Antibody recognition of a shikimate kinase

The target is a shikimate kinase from Alphaproteobacteria, an enzyme of the pathway that supplies aromatic amino acids. Its sequence is: MKQEAHAFNLVNPSQLSFRAPKTIVLVGLMGAGKTSIGRRLAKRLEIDFFDSDHEVEVAAGCPIKEIFNVYGEEAFRVGEFRVINRLLDQQTHVLATGGGSFMEEKTRNIIKQKAISVWLKADIDTLVARVSRRTDRPLLEDAGAHHDVLSQLINERYPVYEAADVIVDTFDEPTNTTVDRVIVSLAEYIRDRFPKDYVLKSI

The binder is an antibody Fv, with this starting sequence: VH: QVQLVQSGAEVKKPGASVKVSCKASGYTSTSYKFEWVRQAPRQGLEWMGEIYPYDGTTRLNQKFKDRVTMTRDTSTSTVYMELSSLRSEDTAVYYCAREWDPRIIQYWGQGTLVTVSS VL: DIVMTQTPLSLSVTPGQPASISCRSSQSLYQGGGDIQLYWYLHKPGQPPQLLIYEADLQASGVPDRFSGSGSGTDFTLKISRVEAEDVGVYYCMQHSEYPPTFGGGTKVEIK

This is the structural model for those sequences.
């Protein structure tokens, strides 16, 4: 289907797809939906999905918490950069990243060079709710403690996430609704920046 | 290539205890939870509880909370489920399973038949 | 606990024909941000359960495209576009929206 830009509004977004010219990297805080949205985005685009935190744990043979405890944050960030750099050299895919990875200038620079970055921007209440549901620990952590930690991270990190190529707001809504918005925003970005690679599809 | 190998079948009398082991091989990590699920004859699947190997914390189905203990040995990549005060209705195949991502339970052991009879 | 109700209890299907299995939850499986913690398993005799569909509509690794999941809220469907002999077994839906995770009663699929 070859359509003008305004045709996006005429096509059912739930059936829309495109050919990704570069790897798509999802950035944002924990609880923004990077993994859930990323898996569905990759399925829609018919490309692979990777999660950098998972790949770091595979490479290290242990949880990220243990990497921090034994080797410290600086060593973790070096390993994280190496994993992301390796992944970005592979076939086009969707890559979900840890919330702190984009803060590292070296990592941000290789993402800028080799990929299209998407910031999944959520408000504090959405982040708190999602983080609270995803904790694996039976320990009772109140939402206030998550709120304080996430509020601090918002203040520190959101100015840096503004460097992403595409910014998509996320809400308390069905995941596929957010995926539809991500696809529309990416299609517009690709049309504008990679016009020779712009191919809109209906699935 | 994750594989889960469980201990062999057991026959127990009412009132006894059984401890089933589940050893992981292939890619192993303490960051993924293990689940225990059972199936009694002619019945559906029933979740019993889970253990997070990193710190040993558990969540147990309230139905079994007083009779079930779940533990792990991270040095051998093995988790255990012990069910005490066995009754005839505890006769079932007991499965261990592991997540590959939170709440996505993909890898399953072969199952362990526990028979409780007098 | 969330009750999961499957229909039908059993299904006889001519090879090559479609099949559809319904799963209804006693409360919404919507988990903030739209995550749906609904899963489908196939349990073949003599084998462990096999994950088919996760998060309502995503196929697990190695699962053929003929399996698809759909639904939201309290109503979910597993579809098999063309049933094959290897698809025989008992299909279970499962929710992991709230603890404890709970399974449906199962749907036995047979070849006729």
């Amino acid at each position: 289907m070859k359509q003008e830009a305004h045709a996006f509004n005429l096509v059912n977004p739930s059936q829309l797809s495109f050919r990704a010219p570069k790897t798509i990297v999802l950035v944002g805080l924990m609880g923004a939906g990077k993994t859930s949205i990323g898996r569905r985005l990759a399925k829609r685009l018919e490309i692979d999905f990777f999660d950098s935190d998972h790949e770091v744990e595979v490479a290290a043979g242990c949880p990220i918490k243990e990497i921090f405890n034994v080797y410290g944050e600086e060593a973790f960030r070096v390993g994280e950069f190496r994993v992301i750099n390796r992944l970005l050299d592979q076939q086009t895919h969707v890559l979900a990243t840890g919330g702190g990875s984009f803060m590292e200038e070296k990592t941000r620079n290789i993402i800028k060079q080799k990929a299209i970055s998407v910031w999944l921007k959520a408000d504090i209440d959405t982040l708190v709710a999602r983080v609270s549901r995803r904790t694996d620990r039976p320990l009772l952590e109140d939402a206030g403690a998550h709120h304080d930690v996430l509020s601090q991270l918002i203040n520190e990190r959101y100015p840096v996430y503004e460097a992403a190529d595409v910014i998509v707001d996320t809400f308390d809504e069905p995941t596929n609704t957010t995926v539809d918005r991500v696809i529309v925003s990416l299609a517009e970005y690709i049309r504008d920046r990679f016009p020779k690679d712009y191919v809109l599809k209906s699935i | 290539q994750v594989q889960l190998v469980q201990s062999g079948a057991e026959v127990k009398k009412p009132g006894a205890s059984v401890k089933v082991s589940c050893k992981a091989s292939g890619y192993t990590s303490t960051s993924y939870k293990f689940e225990w699920v059972r199936q009694a004859p002619r019945q559906g699947l029933e979740w019993m509880g889970e253990i997070y190997p990193y710190d040993g914390t558990t969540r147990l189905n309230q139905k079994f909370k007083d009779r079930v203990t779940m533990t792990r040995d991270t040095s051998t990549s093995t988790v255990y489920m012990e069910l005490s005060s066995l009754r005839s209705e505890d006769t079932a195949v007991y499965y261990c399973a592991r997540e590959w991502d939170p709440r996505i339970i993909q890898y399953w052991g072969q199952g362990t038949l526990v028979t409780v009879s007098s | 606990d969330i009750v999961m109700t499957q229909t039908p209890l059993s299904l006889s299907v001519t090879p090559g024909q479609p099949a559809s299995i319904s799963c209804r939850s006693s409360q919404s499986l919507y988990q903030g941000g739209g995550d749906i913690q609904l899963y489908w398993y196939l349990h073949k005799p003599g084998q462990p359960p096999q994950l088919l569909i996760y998060e309502a509509d995503l196929q697990a690794s190695g699962v053929p495209d003929r399996f698809s999941g759909s639904g939201s809220g309290t109503d979910f469907t597993l579809k098999i576009s063309r049933v094959e002999a290897e698809d025989v077994g008992v299909y279970y839906c499962m929710q992991h929206s709230e603890y404890p995770p709970t399974f449906g009663g199962g749907t036995k699929v047979e070849i006729k």

The site spans several helices and loops. The target presents basic side chains at R39, R40 and K43 and again at R130 and R133, a mixed surface between H54 and N69, and acidic loop residues at D136, D172 and E173. Antibody residues are marked HC for the heavy chain or LC for the light chain, and unmarked residues belong to the target. Numbering runs sequentially along each chain and follows no antibody scheme.

All structures and binding effects here are computational predictions, with no experimental measurement behind them. Each mutant is made from, and compared with, the best design so far, called the baseline.

1. With HC T30W, LC Y54E and LC E55Q included, the binder is predicted to track the baseline closely. The framework residue LC Y54 lies against R39, and glutamate turns that contact into a salt bridge. Next door, LC Q55 gives up the salt bridges to R39 and R40 but hydrogen-bonds to R40. HC W30 rests on P63, which threonine only grazed, and a hydrogen bond to K43 passes from the LC D57 backbone to LC Q59. The new acid may compensate for the one removed. The changes are not kept.

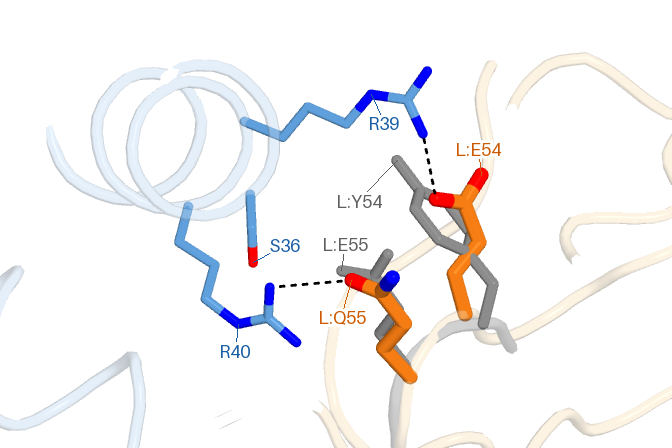
LC E55Q and LC Y54E beside target S36, R39 and R40, with old side chains in gray, new ones in orange and target residues in blue. Throughout, dashed lines are the polar contacts of just the one model drawn; only those that persist from model to model count as bonds in the text.

2. The computed binding call for HC D101Y with LC E55Y is a large loss. In the baseline both acids form salt bridges with R39, and LC E55 also pairs with R40. The mutant cannot be placed reliably on the target, so its contacts are unknown. Bulky, neutral rings probably leave these arginines short of counter-charge, although the effects of the two changes cannot be separated.

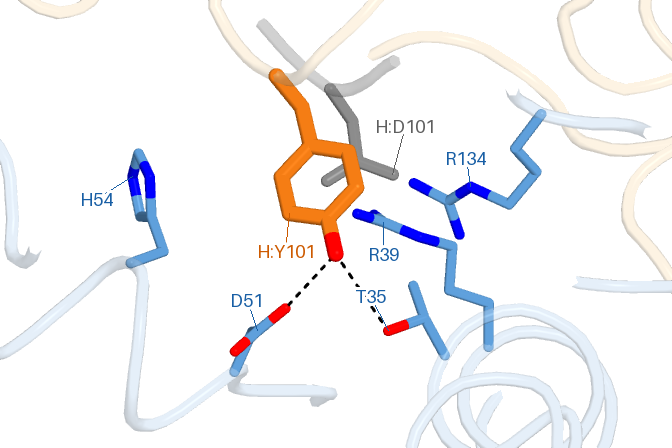
HC D101Y with target T35, R39, D51, H54 and R134.

3. Following LC E55K alone, the modelled complex is far less stable. The glutamate that paired with R39 and R40 becomes a cation, and no dependable binding geometry emerges. Repulsion from the arginines is the likely cause. This fits mutant 1, where a neutral amide is tolerated at this position with a new acid beside it.

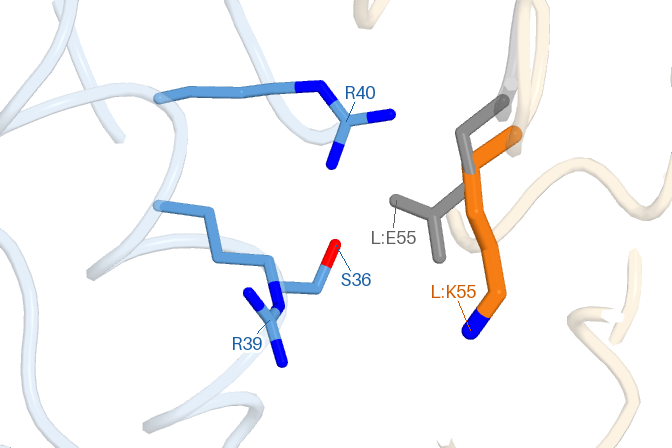
LC E55K with target S36, R39 and R40.

4. As long as HC K33Y is included, the binder is expected to underperform the baseline. This lysine in CDR-H1 forms a salt bridge with D136, whereas tyrosine only brushes the aspartate. Since the change is made alone, the result suggests that the ion pair is useful and that an aromatic ring does not make up for it.

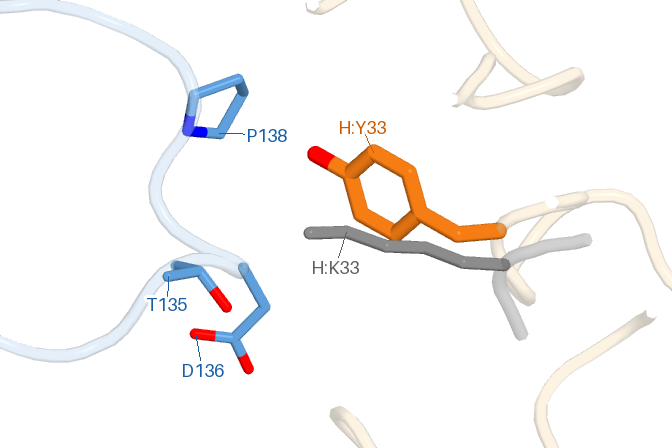
HC K33Y with target T135, D136 and P138.

5. For HC T57Q, LC D35L and LC L58D together, the predicted binding call is no real change. LC D35 loses its hydrogen bonds to S36 and T175, and LC L58 its packing against R39 and R40. Neither replacement finds a lasting partner, and HC position 57 has none before or after. The antibody also sits differently on the target, so the tie says little about whether those contacts are dispensable in the original arrangement. The baseline stays.

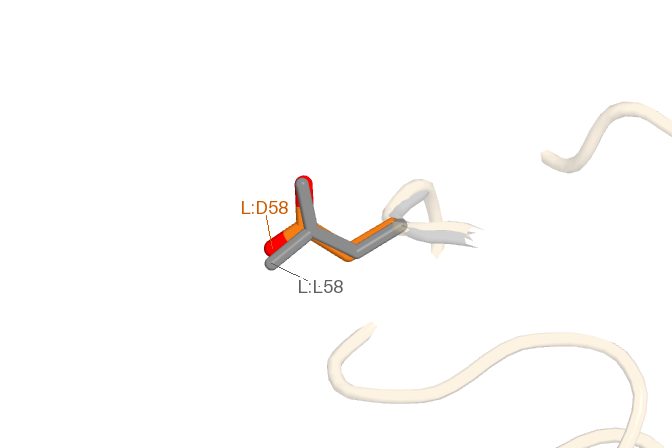
LC L58D, with the old binder laid onto the new pose and no target residue near enough to draw.

6. Following HC Y52N, LC D35Q and LC L58W, the complex is predicted to be much less stable. HC Y52 has only a glancing contact with K65, while LC D35 bonds to S36 and T175 and LC L58 lies against R39 and R40. The mutant has no trustworthy pose. Tryptophan may crowd the arginines, and glutamine may not reproduce the bonds of the shorter acid, but no single change can be blamed.

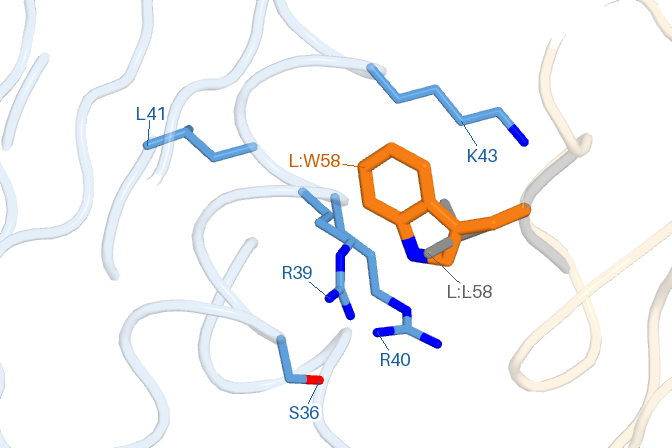
LC L58W, laid onto the earlier design's pose, with target S36, R39, R40, L41 and K43.

7. With HC W100Y and LC L58K included, the binder is expected to fall far below the baseline. HC W100 lightly touches R39 and H54, and LC L58 offers a nonpolar surface to R39 and R40. Where the mutant would sit is uncertain. A lysine beside these arginines could be repelled, as suggested for mutant 3, though losing the tryptophan may also contribute.

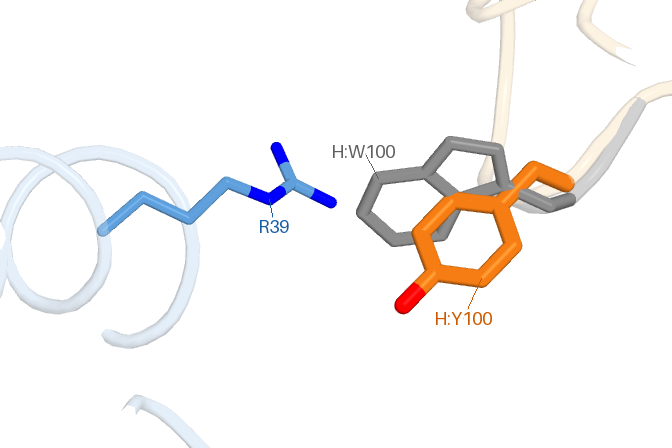
HC W100Y, laid onto the earlier design's pose, with target R39.

8. The computed binding call for HC S29G with LC Y30F is a gain. The contacts do not explain it. LC Y30 hydrogen-bonds to D172 and the E173 backbone and lies against E173 and P174, while phenylalanine merely grazes D172. HC position 29 trades faint contact with C62 and P63 for faint contact with G61. Glycine might let CDR-H1 settle more comfortably, but neither change is tested alone. Both are carried into the new baseline.

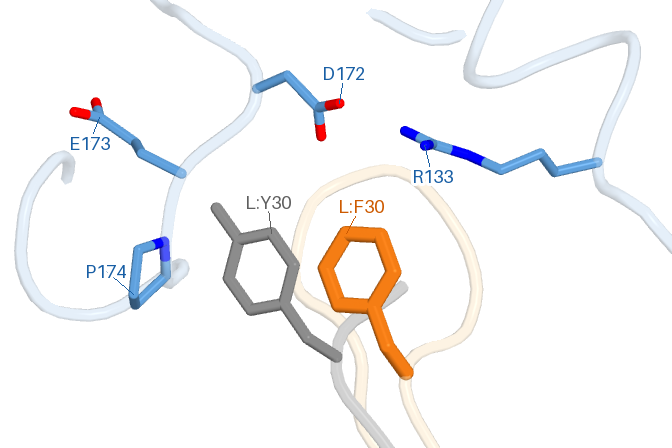
LC Y30F with target R133, D172, E173 and P174.

9. Following LC G32M, the modelled complex is about equally stable. Glycine skims R130 and R133, and methionine makes similarly slight contact with A129 and R133. There appears to be room for a long side chain in this part of CDR-L1, but here it finds little to hold. The change is not kept.

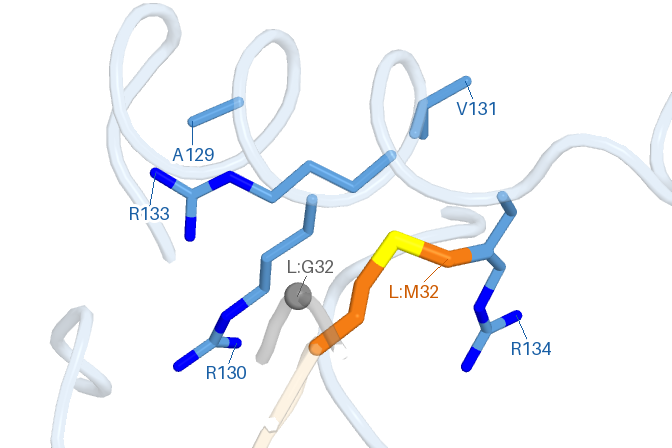
LC G32M with target A129, R130, V131, R133 and R134.

10. When HC R103H and LC G32L are included, the binder is predicted to underperform the baseline. LC L32 settles against A129 and D172, and both its backbone and LC Q31 gain hydrogen bonds to R133. Meanwhile HC H103 loses the light contact that arginine made with T135 and D136. Removing a positive charge near D136 may outweigh the added packing, or the branched leucine may carry a cost of its own. The baseline stands.

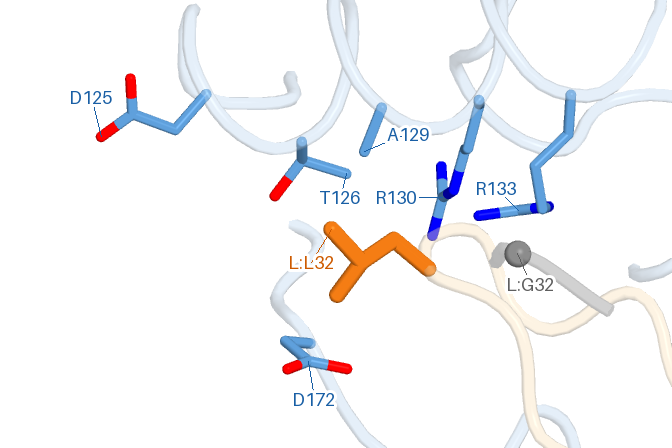
LC G32L with target D125, T126, A129, R130, R133 and D172.

11. The predicted binding call for LC D35L alone is a large loss. Aspartate hydrogen-bonds to S36 in this baseline, whereas leucine sits loosely among S36, R133, R134 and T175. A hydrocarbon side chain can neither accept that bond nor offset the nearby positive charge, which probably accounts for the loss. Mutant 5 tolerates the same change, but with other changes present and in a different pose.

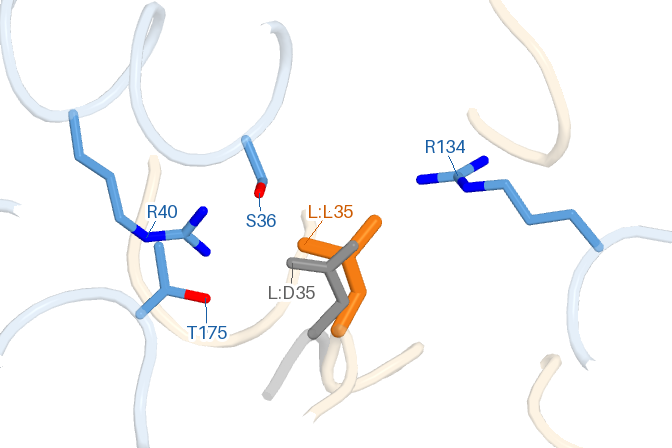
LC D35L with target S36, R40, R134 and T175.

12. Following HC W100E, LC F30Q and LC Q59W, the computed complex is less stable. HC W100 lies against R39 in this baseline, and glutamate, despite its complementary charge, only brushes H54. LC Q30 loses the marginal contact with D172, while LC W59 gains packing against K43. The aromatic surface removed may be worth more than that added, though the individual costs are unresolved.

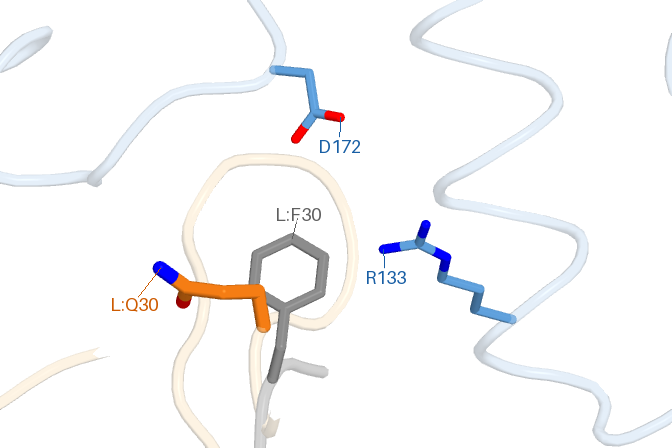
LC F30Q with target R133 and D172.

13. With LC D35F, LC Y54I and LC S97K included, the binder is expected to trail the baseline by a wide margin. The changes remove the acid that bonds to S36 and the ring that lies against R39, and add a cation at a position with no lasting target contact. No reliable placement results. Mutant 11 makes the hydrophobic replacement of LC D35 a plausible cause, without clearing the other two.

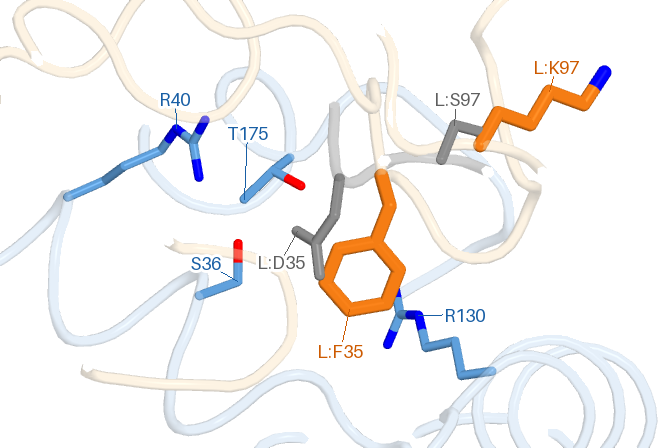
LC D35F and LC S97K with target S36, R40, R130 and T175.

14. For LC F30Y, LC G34A and LC Y99F, the computed binding call is essentially no change. The restored hydroxyl of LC Y30 bonds to D172. LC A34 rests against R130, where glycine had skimmed E173, P174 and T175, and LC F99 loses a faint contact with T135. These differences may be small or may cancel, and none of the changes is carried forward.

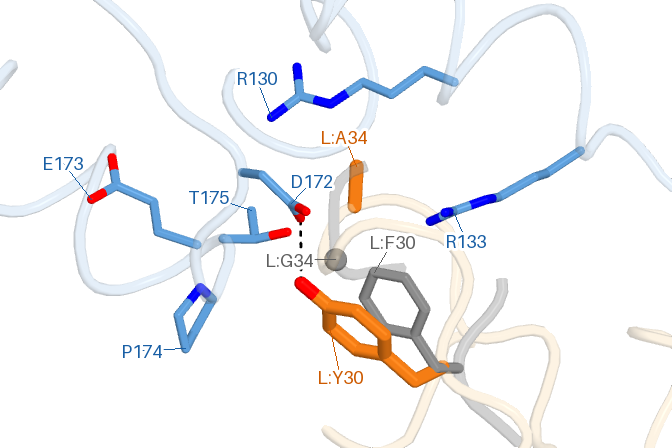
LC F30Y and LC G34A with target R130, R133, D172, E173, P174 and T175.

15. Following HC Y32Q, the complex is predicted to be more stable. Tyrosine both hydrogen-bonds to H54 and lies against it, while glutamine hardly reaches it. Nearby, however, a backbone-to-backbone hydrogen bond forms between HC T30 and target G61. Removing the ring may allow CDR-H1 to fit more closely against the target loop, so that the benefit appears at a neighbouring residue. This mutant becomes the baseline.

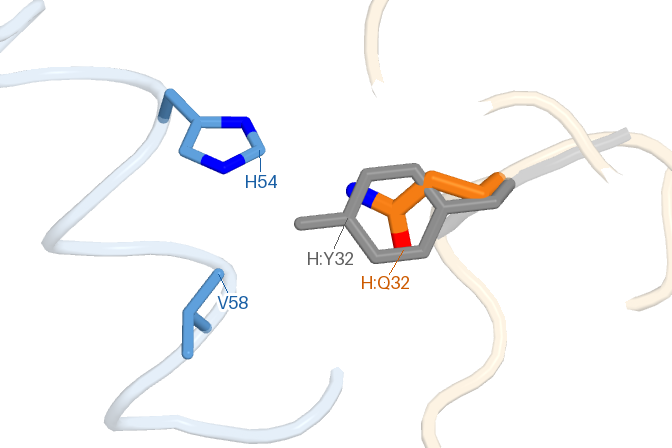
HC Y32Q with target H54 and V58.

16. With LC F30Y, LC G32M and LC Q37F included together, the binder is predicted to outbind the baseline. LC F30 lies against E173 and P174 in this baseline, and tyrosine keeps the E173 packing while bonding to D172 and the E173 backbone. Where glycine made only passing contacts, LC M32 extends over D125, A129 and D172 and bonds to R133 through its backbone. LC F37 just reaches R133, whereas glutamine had no steady partner. In addition, the LC G33 backbone gains bonds to R130 and D172, and LC D35 forms a salt bridge with R130. Since LC G32M and LC F30Y bring no gain in mutants 9 and 14, the benefit may depend on the combination, on LC Q37F or on the altered heavy chain. All three changes are kept.

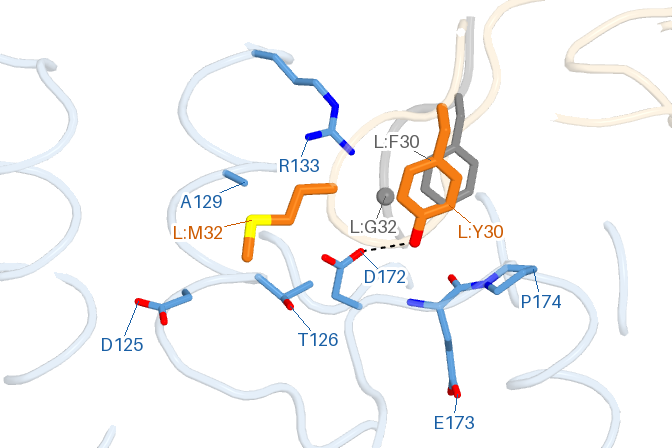
LC G32M and LC F30Y with target D125, T126, A129, R133, D172, E173 and P174.

Mutant 16 is the best design of the series, with a confidently modelled interface and far better predicted binding than the start. It differs from the start by HC S29G, HC Y32Q, LC G32M and LC Q37F, since LC position 30 is tyrosine again. Its sequence is: VH: QVQLVQSGAEVKKPGASVKVSCKASGYTGTSQKFEWVRQAPRQGLEWMGEIYPYDGTTRLNQKFKDRVTMTRDTSTSTVYMELSSLRSEDTAVYYCAREWDPRIIQYWGQGTLVTVSS VL: DIVMTQTPLSLSVTPGQPASISCRSSQSLYQMGGDIFLYWYLHKPGQPPQLLIYEADLQASGVPDRFSGSGSGTDFTLKISRVEAEDVGVYYCMQHSEYPPTFGGGTKVEIK

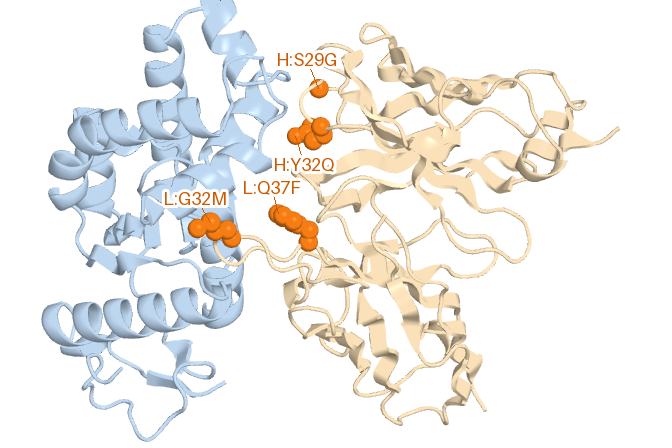
The whole final complex, with the target in pale blue, the binder in pale orange and the side chains that differ from the start as orange spheres.

The predictions favor, above all, acids facing the target's arginines. HC D101, LC E55 and LC D57 supply the salt bridges to the R39 and R40 patch, while the aromatic LC Y54 and aliphatic LC L58 provide packing. Aspartate is preferred at LC position 35, where it pairs with R130 and R133 in the final model. The polarity reverses at target D136, which favors the lysine of HC K33.

Around these ion pairs, the favored CDR-H1 has glutamine at HC position 32, alongside HC G29, and brings its backbone up to target G61. The favored CDR-L1 combines the hydrogen-bonding ring of LC Y30 with the hydrophobic LC M32 and LC F37, which are supported only as a set. HC W100 and HC R103 are sensibly retained, although the evidence for each comes from combined changes.

The predictions disfavor positive charge facing R39 and R40, removal of the acids there without a substitute, a hydrophobic residue at LC position 35 in this pose, and loss of the ion pair with D136. Added contacts alone do not assure a predicted gain, so a change is best judged by the fit of its whole loop and by the charge pairing it preserves.